# A minibinder against a VCP-like ATPase

## The starting design and how it sits

The starting design is a 70-residue minibinder that lays two strands against a VCP-like ATPase from Candidatus Methanofastidiosa, possibly a single domain of that protein. All structures and binding effects here are predicted by computer, not measured in a laboratory.

Target sequence: MVLNMKEKNEVELVVGSAEKLDVGKGIVRIGPNTMRTMYLNYGEVVKIKGEKVTAAKALPDIEEDSDIIRMDSIIRKNSGALLGDKVIISRAEVKDAKAITLAPMQADMQFSGDLSSYFKDKFKDIPIVQNNIFAFEIFNRNLPFVVTKTNPIFW

Starting binder sequence: MPTVLISKERYREIVNKALSSSDDDGVTAVSLRGMKKVRIRIERAIERDDNGDRVREAYLITLIPEDFLQ

Predicted complex (target, then binder):
């Protein structure tokens, strides 16, 4: 009998809401059995495809056999999925950024000063996908930004 | 003084293209993890009224990692 290695790189999960402590951290919660089926180590980055594509770090949920992926409202918006929708999950390729361009989504915003250490700190643990939205607390405001371009360029 | 001026029309085109994109082929995530320093380049779009007075500003903020941690 010849054993064929069966590798499943994609699964379909149902979108659920994030736990409060997970909000804004660029993470999703996936059932441990699902992560095992995907050969996905805790903390690895997954590609999440709904109507749009995003990425997040995958951590285990409490429920072993859950078919739910828990994600916050930003990740839901970036994947183009609503609560209860289905999304396709696969292991993501992550490359070192050479450049990331952000645009504030609110008109009439003004920035001054040196924000380099702030953005470095806020982005250091979050995977970033072109055309996605991220919200950051700046000057005691929660400000949304769109990623208009990343380098390297995908192809 | 890394500020560069762009038109409001150019800024709106960039933002609208990003917000309306649904292309997911070949998507790769990027990370700033492991970067030692990040330099910022800022491009401004300025809308002016009929008197030339500044009415609105908008920004493109480009983060450029300089070196990786060894």

The binder's strand 2 (A29 to S31) forms backbone hydrogen bonds with target E93, K95, A97 and I128. Its strand 4 pairs with target I100 and L102 through L63 and I61. Helix 1 rests on the target around V146 and T148, while strand 3 leans on the target helix carrying L115, S116 and K120.

Each mutant is built on the running best, which is initially this design. Residues belong to the binder unless marked as the target's.

## Strand 2 and the surrounding contacts

The substitution A29→S is predicted to underperform the running best by a wide margin. A29 pairs through its backbone with target E93 and K95, whereas the serine mutant cannot be placed reliably on the target. Serine could make the same backbone bonds, so the likely problem is a hydroxyl group where a small nonpolar side chain fits better.

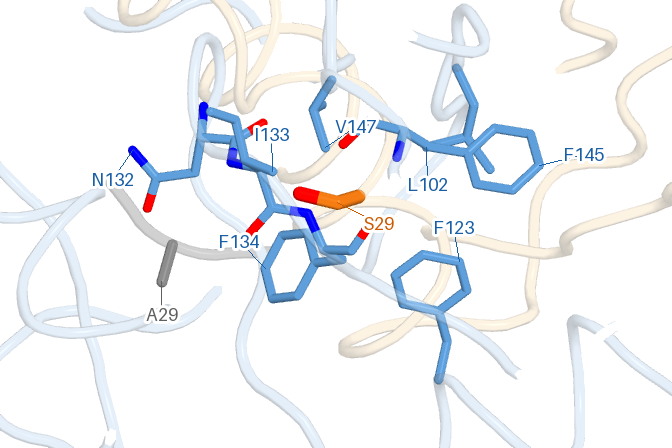
A29→S is laid onto the earlier pose with target L102, F123, I133 and F145, with the old side chain in gray, the new one in orange and target residues in blue. Each close-up shows one of several predicted models, with close polar atoms joined by dashes; the discussion ignores those that don't recur across predictions.

For L32→I, E57→N and I61→H together, the computed verdict is strongly destabilizing for binding. Beforehand, L32 packs against target I100 and F123, I61 lies on target F111, and E57 only grazes the target. No dependable pose emerges afterwards. A polar histidine may suit the hydrophobic surroundings of position 61 poorly, but the three effects cannot be separated.

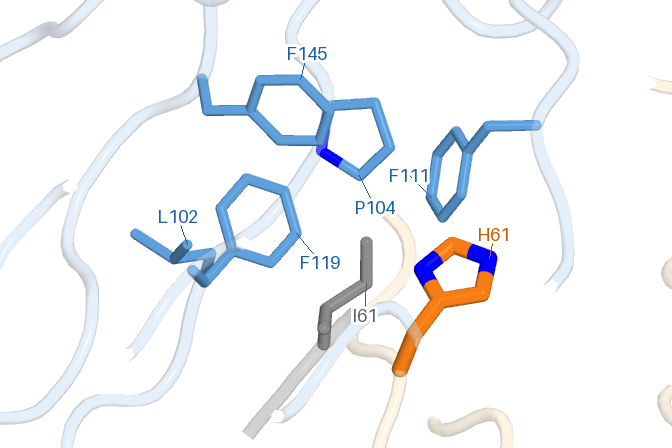
I61→H is shown with target L102, P104, F111, F119 and F145.

According to the prediction, the mutant with A29→K, L32→Y and F68→Y binds worse than the running best. The binder shifts. K29 loses the backbone pairing with target E93 and K95, Y32 only brushes target F123, and residue 68 moves from target D96 to K98. V30 also leaves target T150 and P152, which suggests that the larger side chains displace strand 2.

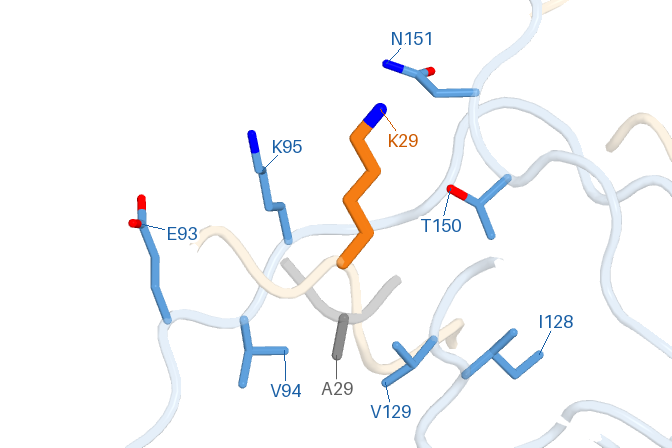
A29→K is shown with target E93, V94, K95, I128 and V129.

Predicted affinity falls sharply with I14→G, S31→L and R33→W. In the running best, I14 rests on target T148, S31 pairs with target K95 and A97, and R33 has little contact. The mutant's placement is uncertain. Glycine removes a packing side chain and tends to weaken helices, although either bulky substitution could also contribute.

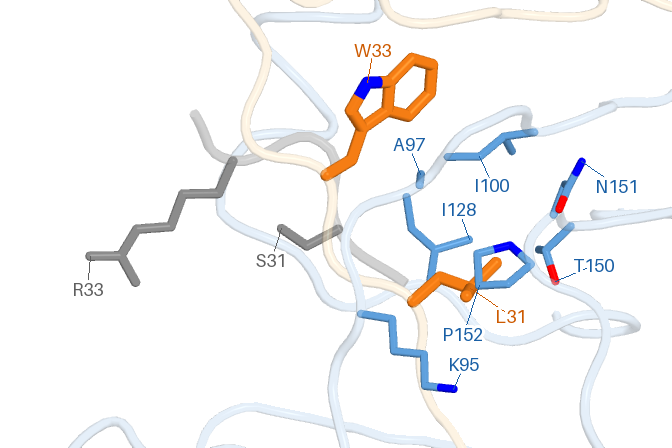
S31→L and R33→W are laid onto the earlier pose with target K95, A97, I100 and I128.

The combination Y11→F, D24→V and A29→E is predicted to reduce affinity greatly, and yields no reliable pose. Phenylalanine lacks the hydroxyl that Y11 can offer to the backbone of target P104. Valine replaces an aspartate lying against target V53, and glutamate brings a negative charge to the pairing with target E93. Any of these might be costly.

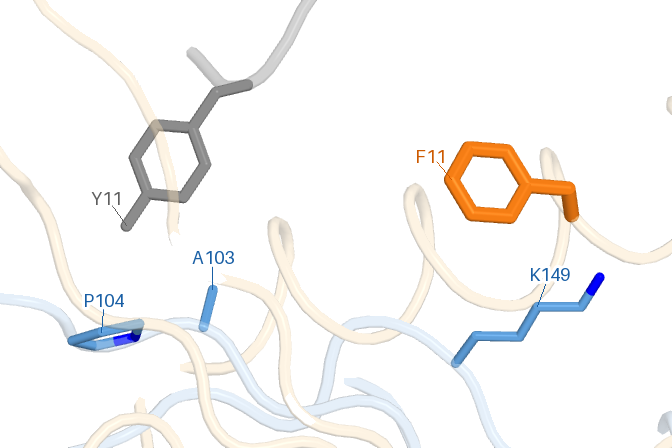
Y11→F is laid onto the earlier pose with target A103, P104 and K149.

V30→N alone is predicted to underperform the running best. V30 sits in a largely nonpolar pocket formed by target A97, I100, I128, T150 and P152. With asparagine, the pose becomes uncertain. The probable reason is that an amide gives up water on burial and finds little compensation among these side chains.

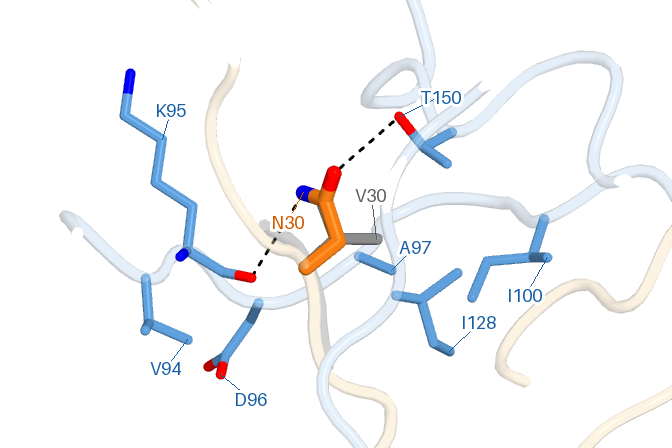
V30→N is shown with target K95, A97, I100, I128 and T150.

## Strand 4 and the target loop around M109

For E57→T, the computed verdict is stabilizing for binding, and this mutant becomes the running best. Both side chains only skim target D108 and M109, so the contacts do not explain the gain. Threonine favors strands and removes a negative charge near target D108, either of which could help.

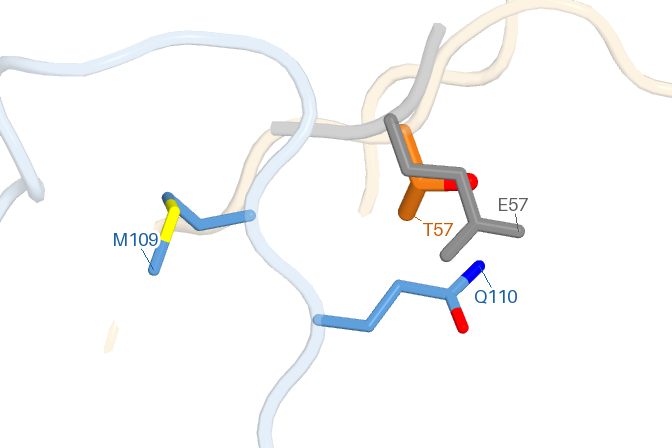
E57→T is shown with target M109 and Q110.

According to the prediction, the Y59→L mutant binds worse than the running best. Leucine touches target P104 and F111 just as tyrosine does, so the partners are unchanged. A flat aromatic ring presumably covers the proline and phenylalanine better than a smaller, branched side chain.

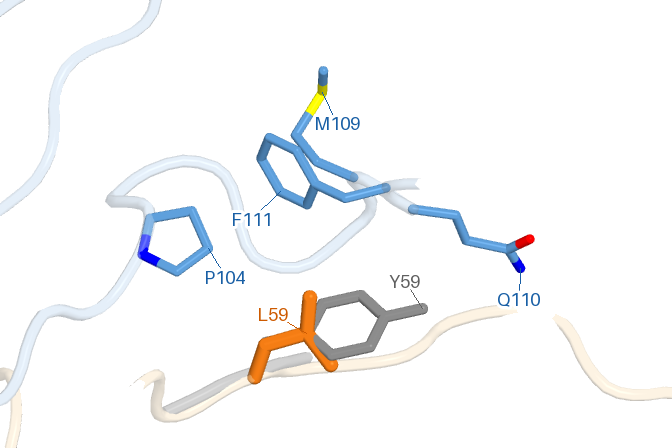
Y59→L is shown with target P104, M109, Q110 and F111.

Predicted affinity goes down with A18→F, D24→P and Y59→E. F18 stays on target T148, but proline forfeits the salt bridge between D24 and target K49. E59 leaves target P104 for Q110 and hydrogen-bonds to the backbone of target F111. Elsewhere, I14 loses target T148 and S21 loses target N131. The result fits a preference for a ring at 59, without isolating it.

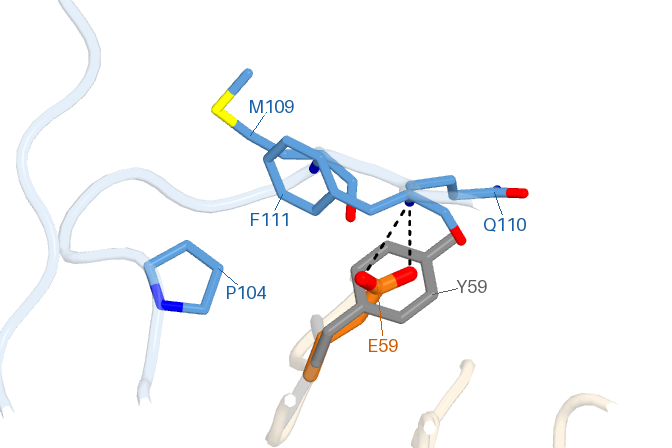
Y59→E is shown with target P104, M109, Q110 and F111.

## The binder's loops and strand ends

G26→A, compared with the running best, is predicted to leave affinity about the same, and the running best stands. Neither residue makes lasting contact with the target. I61 picks up packing against target F119, with no clear benefit.

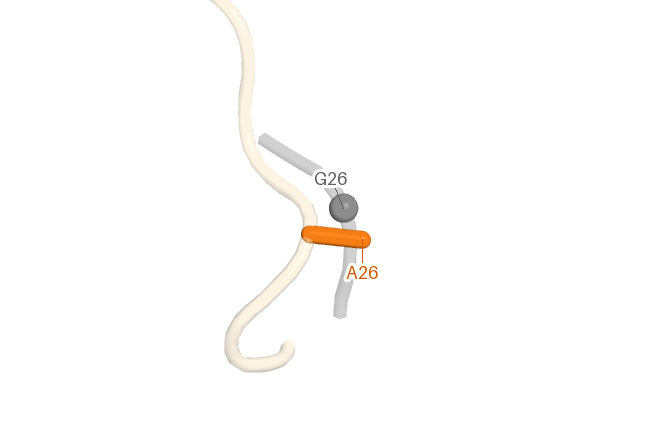
G26→A is shown with no target residue near enough to draw.

The set S22→E, G26→A and S31→V is predicted to outperform the running best, and all three substitutions are carried forward. Residue 22 loses a faint contact with target E51, and A26 stays clear of the target. V31 keeps the backbone bonds to target K95 and A97 while adding packing on target D125 and P127. Next door, L32 gains a backbone bond to target D125, although M35 loses its bond to target K120.

Strand-favoring valine is a plausible source of the gain, since G26→A alone is neutral. Its effect is not separated from that of S22→E, however.

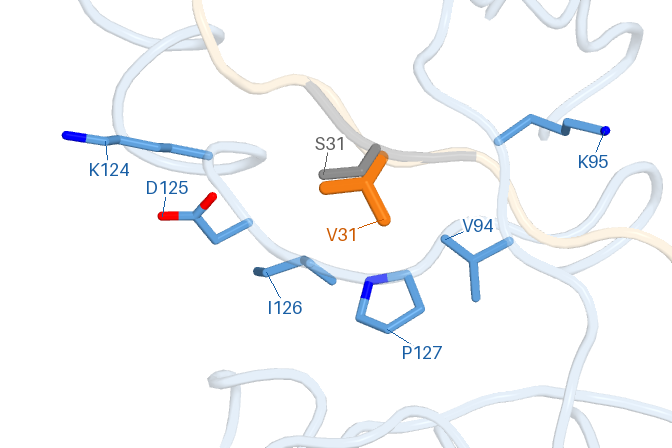
S31→V is shown with target K95, K124, D125, I126 and P127.

For R33→P, A58→H and P65→V, the computed verdict is stabilizing for binding, and the mutant becomes the running best. P33 still packs on target D96 but gives up the arginine's salt bridge. H58 makes a glancing contact with target A107 where alanine had no steady partner. V65 keeps the packing on target K98 and adds a backbone hydrogen bond to it.

Unlike proline, valine has a backbone NH to donate, so the longer strand pairing may help, though the credit belongs to the set. The gain comes even as Y11 loses its bond to target P104 and V31 loses contact with target D125.

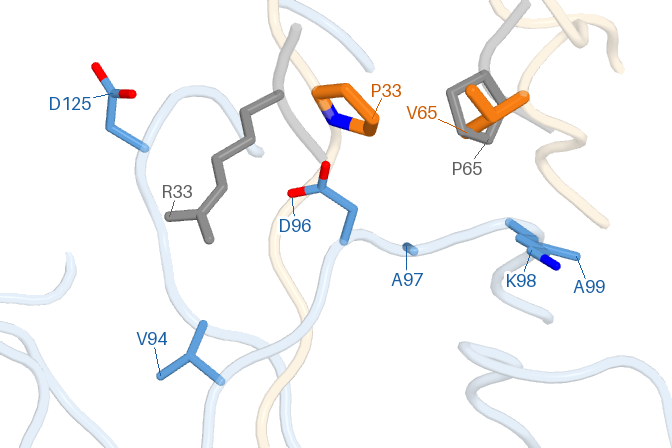
R33→P and P65→V are shown with target D96, A97, K98, A99 and D125.

## Side-chain packing across the interface

According to the prediction, the mutant with V15→M, D24→Y and I40→Q binds far worse than the running best. V15 and D24 make only marginal contacts beforehand, while I40 packs on target L115 and S116. The mutant has no trustworthy pose. A polar glutamine against that helix may be unfavorable, but the two enlarged side chains could matter too.

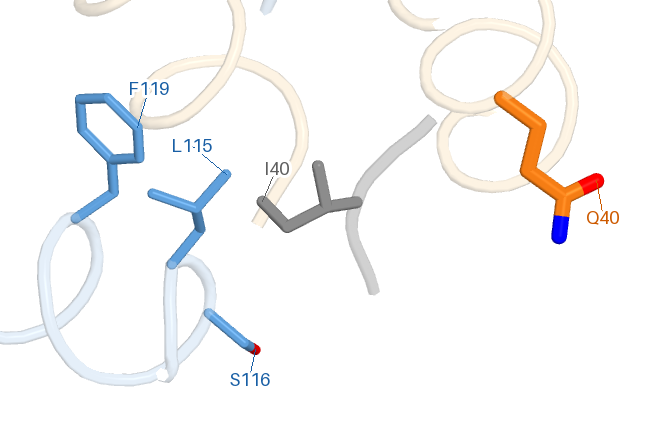
I40→Q is laid onto the earlier pose with target L115, S116 and F119.

Predicted affinity drops with V27→D. Valine lies on target V53 and V129. Aspartate keeps the first contact, loses the second and forms a salt bridge with target K47. D23 also gains a salt bridge to target K149, while L19 leaves target V146. The new charge pairs apparently do not make up for the lost hydrophobic packing.

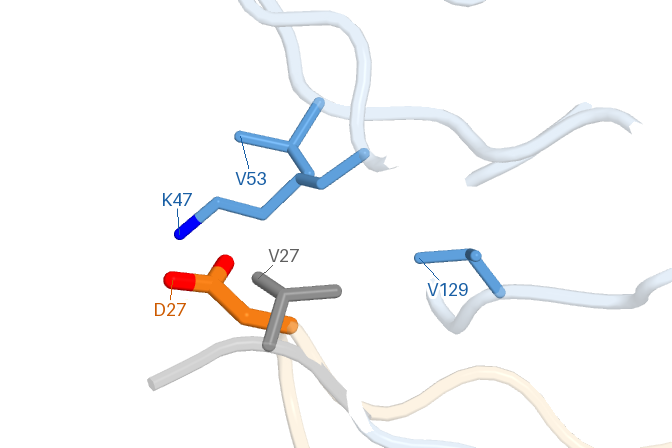
V27→D is shown with target K47, V53 and V129.

V30→Q, compared with the running best, is predicted to reduce affinity. Glutamine keeps the backbone bond to target I128 and adds a hydrogen bond to target N151. However, it no longer packs on target I100, I128 or P152, and L32 also comes away from target I100. Together with V30→N, this suggests that the pocket prefers a compact nonpolar side chain to an amide.

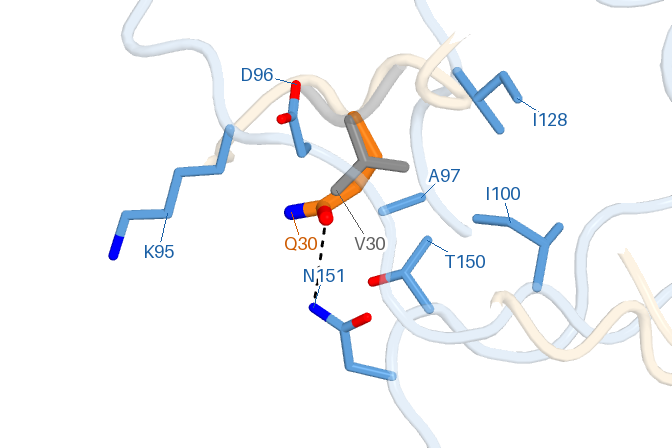
V30→Q is shown with target A97, I100, I128, T150 and N151.

The set A18→L, D25→E and T57→K is predicted to underperform the running best by a large margin. In the running best, A18 sits against target T148, D25 bonds to target K47 and K49, and T57 makes backbone hydrogen bonds with target D108. The mutant cannot be positioned with confidence. Each substitution lengthens a side chain at an existing contact, so crowding is possible, but no single cause is established.

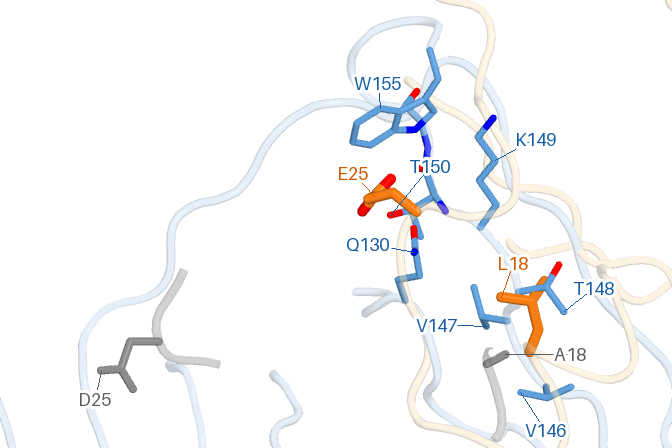
A18→L and D25→E are laid onto the earlier pose with target Q130, V146, T148 and K149.

For A18→Q, A29→L and R39→L, the computed verdict is strongly destabilizing for binding. Q18 adds hydrogen bonds to target Q130 and T148, and residue 39 remains only loosely in touch with target S116. L29 packs on target A55, V94 and V129 but loses the backbone bond to target E93. The binder shifts, taking I14 off target T148 and L19 off target V146. The added contacts seem to come at the expense of the overall fit.

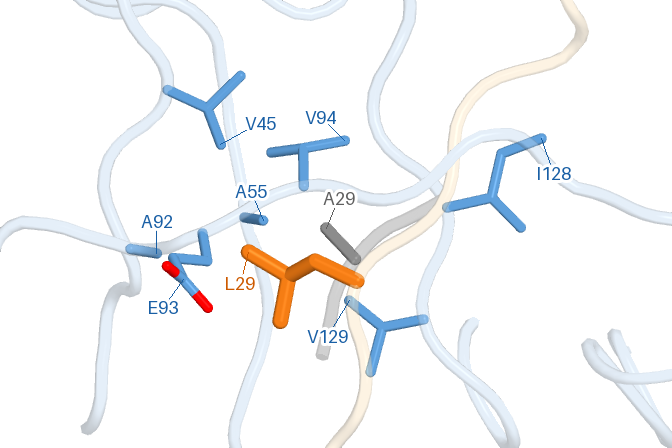
A29→L is shown with target A55, E93, V94 and V129.

## What this target wants from a binder

The best design overall carries S22→E, G26→A, S31→V, R33→P, E57→T, A58→H and P65→V. It is predicted to bind far better than the starting design, and its interface is modelled with confidence.

Final binder sequence: MPTVLISKERYREIVNKALSSEDDDAVTAVVLPGMKKVRIRIERAIERDDNGDRVRTHYLITLIVEDFLQ

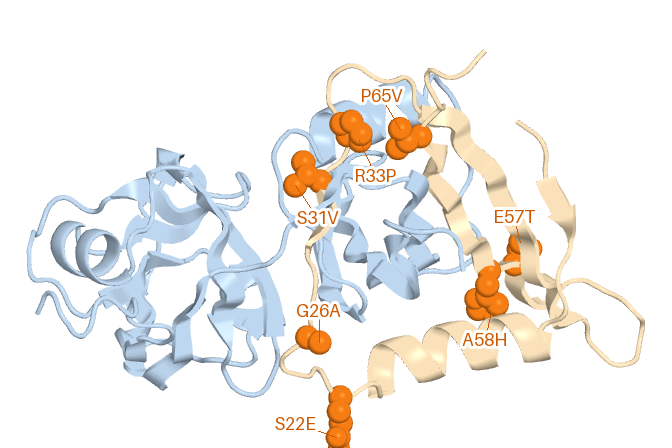
The final complex is shown with the target in pale blue, the binder in pale orange and the side chains that differ from the start as orange spheres.

The predictions favor backbone pairing along two stretches, with binder residues 29 to 31 on target E93 to A97, and binder residues 61 to 65 on target L102 to K98. Single substitutions support alanine at 29, compact nonpolar valine at 27 and 30, an aromatic ring at 59, and threonine over glutamate at 57. Valines at 31 and 65 are favored only as parts of larger sets.

Hydrophobic L32, I61 and L63 cover the target's I100, F111, F119 and F123 surface, with I40 on target L115, and I14, A18 and L19 around target V146 and T148. The case for keeping these rests on their modelled contacts and, for some, on combined mutants.

The predictions disfavor polar side chains at 27 and 30, even when they form a salt bridge or hydrogen bond. Every mutant that enlarges position 18 or 29 also fares worse, although only A29→S is tested alone. Above all, they disfavor trading strand pairing or close hydrophobic packing for additional polar contacts.